# Design review: a minibinder against an Enterococcus glyoxalase family protein

A tryptophan on a target helix marked the middle of this site on an Enterococcus glyoxalase family protein. To one side lay a strand bearing a leucine and a histidine; to the other, a helix ran from acidic residues to hydrophobic ones.

Target sequence: MNHIEIYVANLANTVQFYHWLLVCNLEFELDTHWVNGVTFRQGDCYLVFVEVAKEKQSMGYNRTHIGLNHLAFWATSRLKVDQIHDQLTIMNPTTLLYDQLYPFAGGQNQYAVYFEDPDRIKLEVVAV

Starting binder, 70 residues: SRRLRELAEYLEEMIEKLEKTLEELEKAAKEGDEEERKEYEFMADVVENEIKLFAALLEKAREKAEAEEQ

The binder's second helix crossed the target from His33, past Trp20, to Ile90, while its first helix reached target Cys24, Asp82 and Asp86. All structures and binding effects were computed rather than measured, and may be mistaken. Each mutant was made from the baseline, the best design up to that point.

## The central helix and its flanks

Y10L and E50K were tried together. Binder Tyr10 had touched target Gln83 and hydrogen-bonded to Asn25 and the Cys24 backbone; Glu50 had bonded to target Gln16 and lain against His19 and Trp20. With these mutations, binding was expected to fall far below the baseline. Leu10 kept only Gln83, and Lys50 traded the Gln16 bond for contact with Cys24. A long, positive side chain may have suited this partly hydrophobic spot poorly.

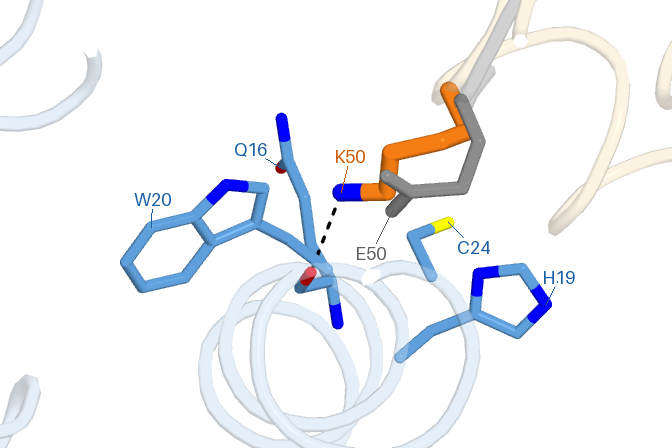
E50K near target Gln16, His19, Trp20 and Cys24, with the old side chain gray, the new one orange and target residues blue. Dashes in these pictures mark polar contacts in a single prediction; the description keeps to bonds found in a majority of the models.

F42Y and M43F changed binder residues that had rested on target Val15 and His33, and on Leu30, respectively. Predicted binding improved, tentatively, and the pair entered the baseline. Tyr42 kept His33 but left Val15, Phe43 stayed on Leu30, and the binder's first helix gained contacts with target Lys80, Asp86 and Gln87. A ring at 43 may have covered the strand better, though neither mutation was tested alone.

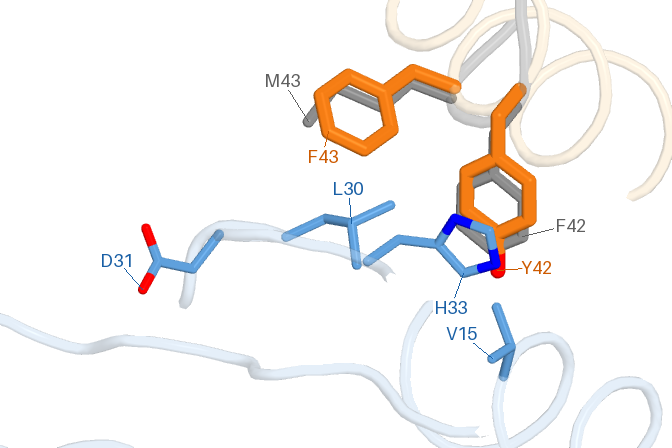
F42Y and M43F beside target Val15, Leu30, Asp31 and His33.

R3N replaced the binder arginine that formed salt bridges with target Asp82 and Asp86, while A61F enlarged an alanine that grazed target Ile90. There was reason to expect much weaker binding. Phe61 settled on Ile90, but Asn3 made no lasting contact and binder Lys64 left Ile90. Lost charge pairing was the likeliest cause, although the bulky ring could have contributed.

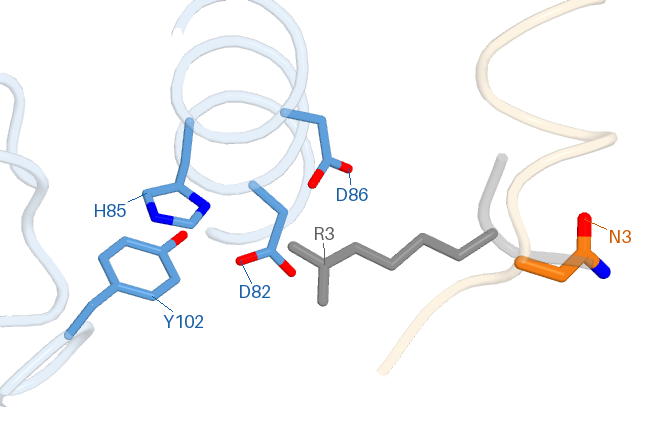
R3N opposite target Asp82, His85, Asp86 and Tyr102.

Y10F removed the hydroxyl from a binder tyrosine bonded to target Cys24, Asn25 and Lys80; F43Y added one to the ring on target Leu30. The model suggested higher affinity than before, and both were carried forward. Phe10 retained only its packing on target Gln83, while Tyr43 added contact with target His33 and a hydrogen bond to the Asp31 backbone. A hydroxyl was perhaps worth more at the strand, where it could satisfy a backbone group.

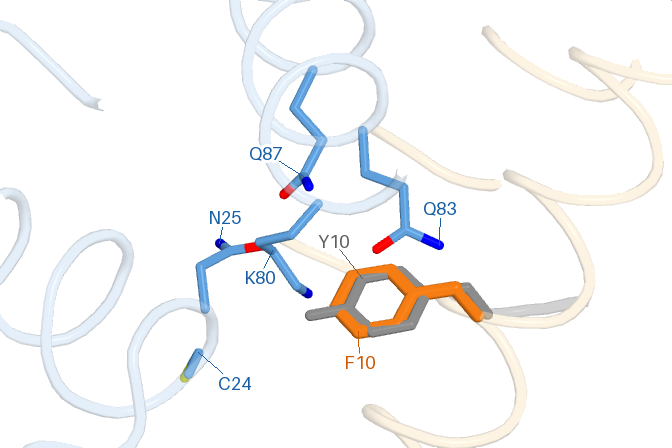
Y10F among target Cys24, Asn25, Lys80 and Gln83.

E50S shortened the binder glutamate lying on target His19 and Trp20, by then bonded to the latter's backbone. L57M accompanied it, replacing a leucine against target Gln87, Ile90 and Met91. In the prediction, this mutant looked like an improvement, and it became the baseline. Ser50 hydrogen-bonded to His19, and Met57 exchanged Ile90 for Trp20. Removing a partly buried charge may have helped, as may methionine's flexible reach.

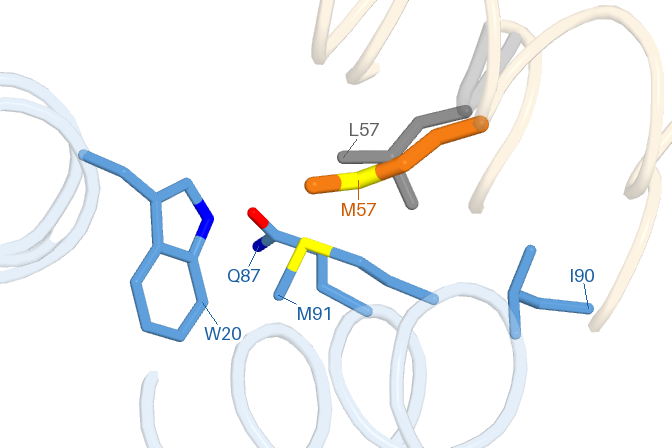
L57M beside target Trp20, Gln87, Ile90 and Met91.

## Around target Trp20 and His33

F54Y altered the binder ring on target Trp20 and Cys24, and A56E an alanine with no stable partner. The pair appeared neutral for predicted binding and was not kept. Tyr54 hydrogen-bonded to target Trp20, Asn25 and Gln87, and Glu56 met Met91, but binder Met57 left Trp20. The new bonds may only have repaid the cost of displacing water.

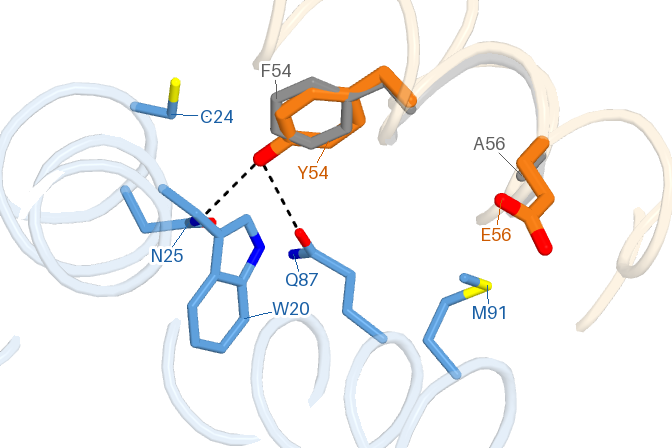
F54Y and A56E with target Trp20, Cys24, Asn25, Gln87 and Met91.

E39M and Y42R replaced a binder glutamate hydrogen-bonded to target His33 and a tyrosine then touching Leu30 and His33. Binding was expected to stay level with the baseline. Met39 hardly reached His33, whereas Arg42 bonded to its backbone and lay against it and target Trp34. Gains and losses along the strand possibly cancelled.

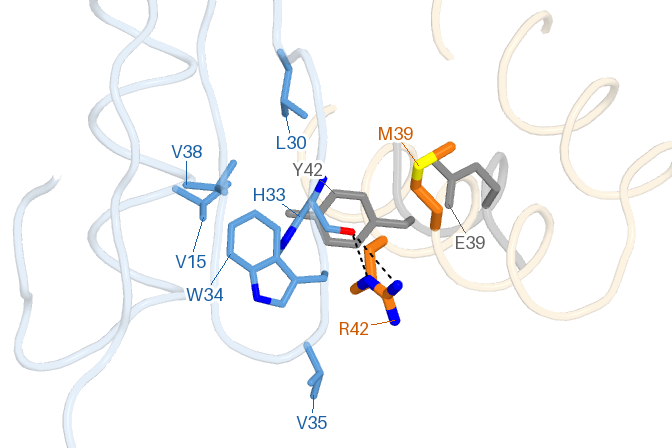
Y42R and E39M near target Leu30, His33 and Trp34.

## The target's Asp82 to Met91 helix and His19

F10L changed the binder ring on target Gln83, and V47T a valine at the fringe of target His19. Predicted binding was unchanged, tentatively. Both contacts persisted, though binder Arg3 lost target Asp82. Position 10 apparently needed no ring, which pointed toward E50K as the cause of the earlier large drop.

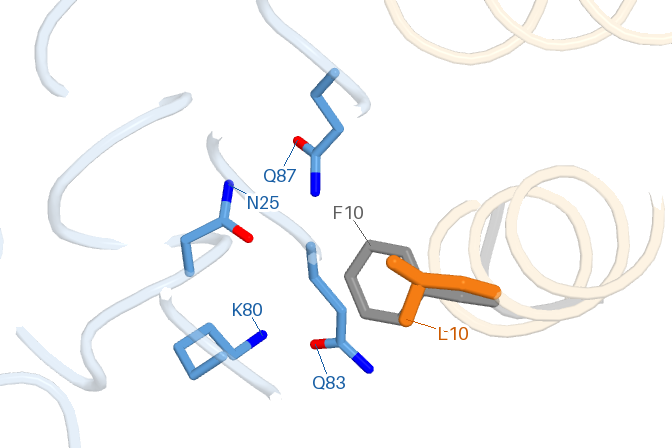
F10L beside target Asn25, Lys80, Gln83 and Gln87.

G32T fell in a binder loop without persistent target contact, and K60R replaced a lysine resting on target Ile90. There was reason to expect neither stronger nor weaker binding. Thr32 stayed free, while Arg60 added a bond to the Ile90 backbone and contact with target Met91. Such peripheral contacts may gain little in competition with water.

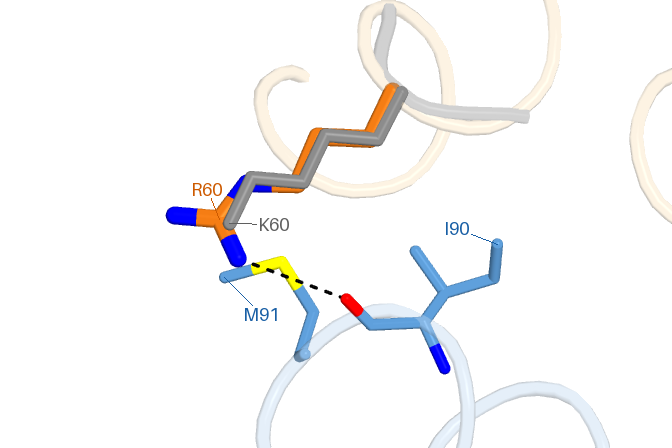
K60R next to target Ile90 and Met91.

V46S replaced the binder valine spanning target Val15, His19 and Leu30, alongside K60R at the Ile90 contact. The model left affinity where it was. Ser46 kept only His19, and Arg60 repeated its added contacts. Either the valine's packing was dispensable or the arginine masked a small loss.

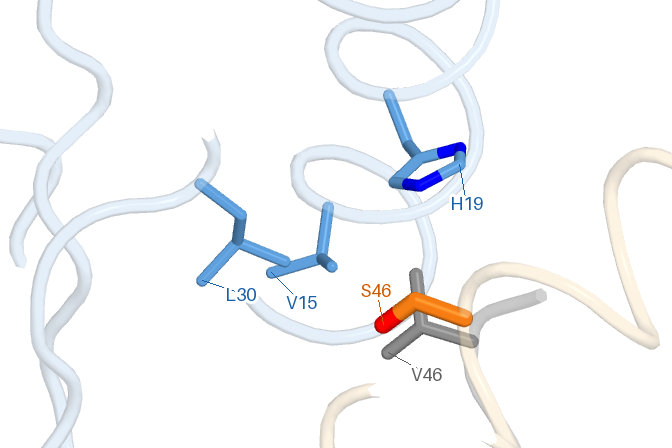
V46S facing target Val15, His19 and Leu30.

L7F and Y42I changed a binder leucine on target Asp86 and the tyrosine on target Leu30 and His33. As modelled, the mutant looked like a wash. Phe7 spread onto target Gln87 and Ile90, while Ile42 held only His33. Binder Arg3 lost Asp82 and binder Glu39 lost its His33 bond, possibly offsetting the broader packing.

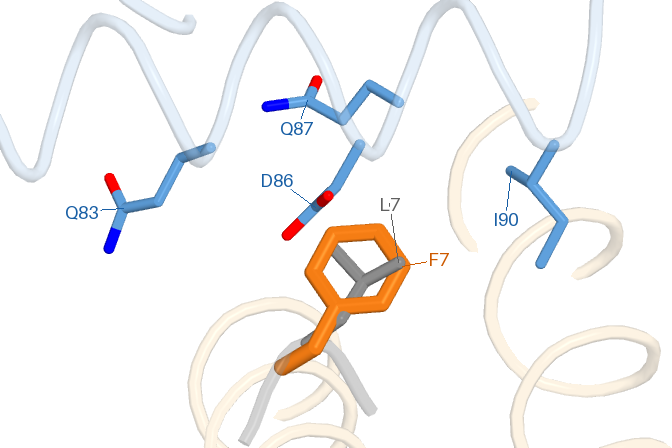
L7F along target Gln83, Asp86, Gln87 and Ile90.

## The tryptophan patch and the rim

E39K reversed the binder charge next to target His33, and F54Y again altered the ring on target Trp20 and Cys24. The computed effect appeared neutral. Lys39 only brushed His33, while Tyr54 formed the same hydrogen bonds as before. An acid at 39 therefore seemed unnecessary.

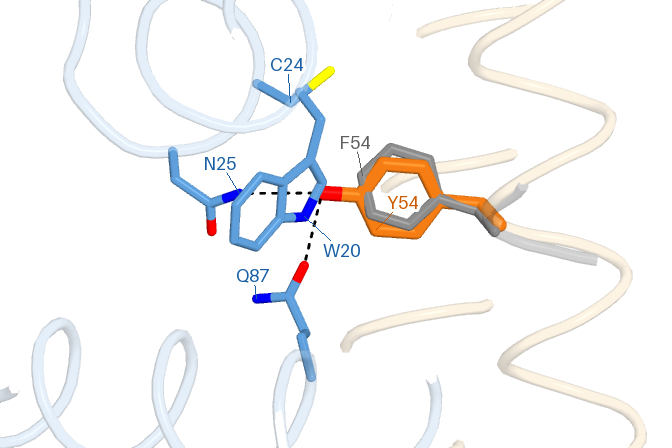
F54Y among target Trp20, Cys24, Asn25 and Gln87.

F54Y, at that same Trp20 and Cys24 contact, was then paired with A61Q, where the binder alanine skimmed target Ile90. Binding was expected to match the baseline. Tyr54 made its polar contacts again, and Gln61 still scarcely met Ile90. With so little changing at 61, the hydroxyl at 54 seemed to offer no net benefit.

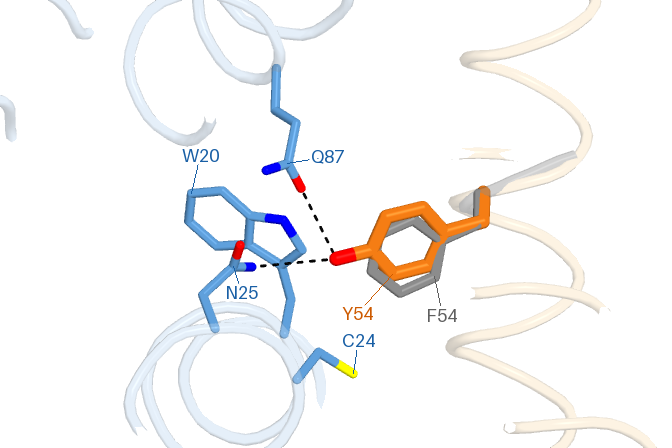
F54Y with target Trp20, Cys24, Asn25 and Gln87.

L53W enlarged the binder leucine on target Trp20, and K60E reversed the charge beside target Ile90. Modelled binding was, tentatively, unchanged. Trp53 extended to target Met91 and Asn92, and Glu60 stayed on Ile90, but binder Met57 lost Trp20. The larger ring may simply have redistributed the packing.

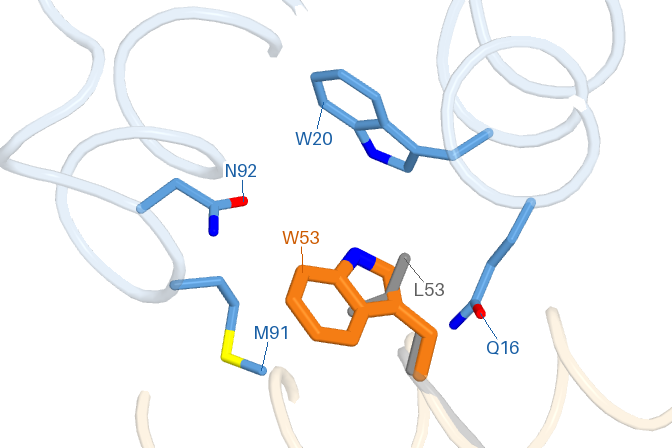
L53W near target Gln16, Trp20, Met91 and Asn92.

E39Q neutralized the binder glutamate bonded to target His33, and K60R again replaced the lysine on target Ile90. There was reason to expect much the same binding. Gln39 preserved the hydrogen bond, as an amide can, and Arg60 bonded to the Ile90 backbone and touched Met91, while binder Tyr43 slipped off His33. Both mutated positions seemed permissive.

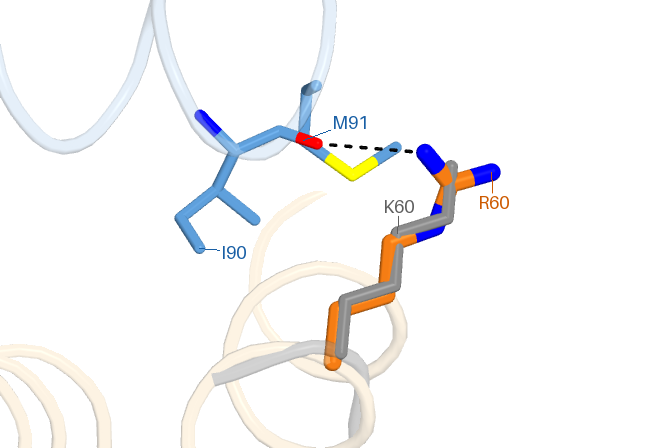
K60R against target Ile90 and Met91.

Y43F removed the binder hydroxyl at the target's Leu30, Asp31 and His33, while F54Y added one over target Trp20 and Cys24. In the prediction, this looked like an even trade. Phe43 lay on target Leu30 and Thr32 without the backbone bond, and Tyr54 made its usual bonds. Since F54Y had brought no gain in other pairings, the hydroxyl at 43 was probably not essential.

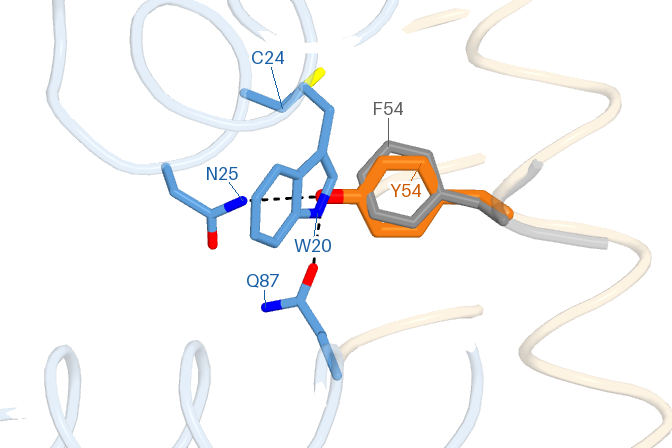
F54Y beside target Trp20, Cys24, Asn25 and Gln87.

E39D shortened the binder acid at target His33, and M57W replaced the methionine touching target Trp20, Gln87 and Met91. The pair appeared to compromise predicted binding. Asp39 kept the hydrogen bond, but Trp57 lost Gln87, binder Leu53 left Trp20, and binder Arg3 left Asp82. Given the tolerance seen at 39, crowding by the rigid indole was the likelier explanation.

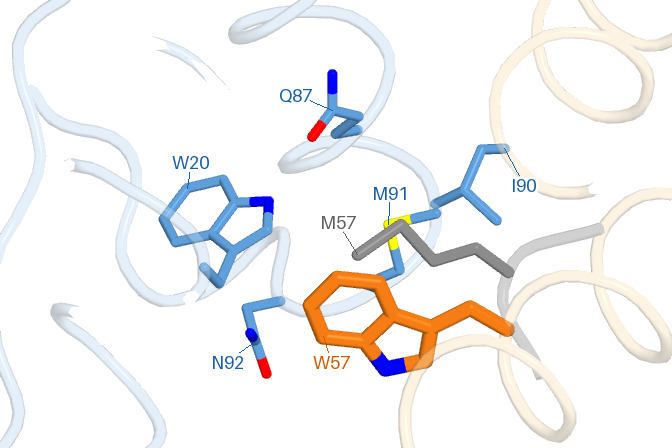
M57W among target Trp20, Gln87, Ile90 and Met91.

## The whole interface

The best design carried Y10F, F42Y, M43Y, E50S and L57M. It was predicted to bind far better than the starting binder, with a confidently modelled interface.

Final binder: SRRLRELAEFLEEMIEKLEKTLEELEKAAKEGDEEERKEYEYYADVVENSIKLFAAMLEKAREKAEAEEQ

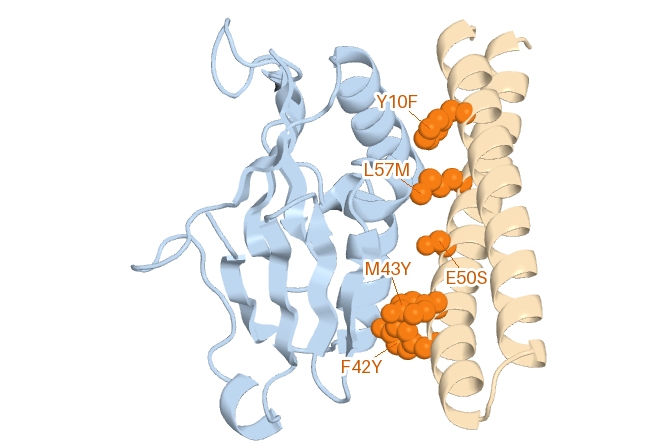
The final complex, with the target pale blue, the binder pale orange and side chains that differ from the start as orange spheres.

The predictions favored hydrophobic cover for target Trp20 from binder Leu53, Phe54 and a flexible Met57, with a small polar residue at 50 bonding to target His19. On the first helix, they favored Arg3 facing the target's aspartates, of which Asp82 seemed dispensable, and a nonpolar residue at 10 on target Gln83. At the target's Leu30 to His33 strand, they favored an aromatic residue at 43, while binder positions 39 and 42 accepted varied chemistry, as did 60 at the opposite rim.

Because mutations came in pairs, these preferences remained inferences. Extra hydrogen bonds from 54 or 60 brought no predicted gain. The changes to avoid appeared to be lysine at 50, tryptophan at 57, and loss of Arg3, at least alongside phenylalanine at 61.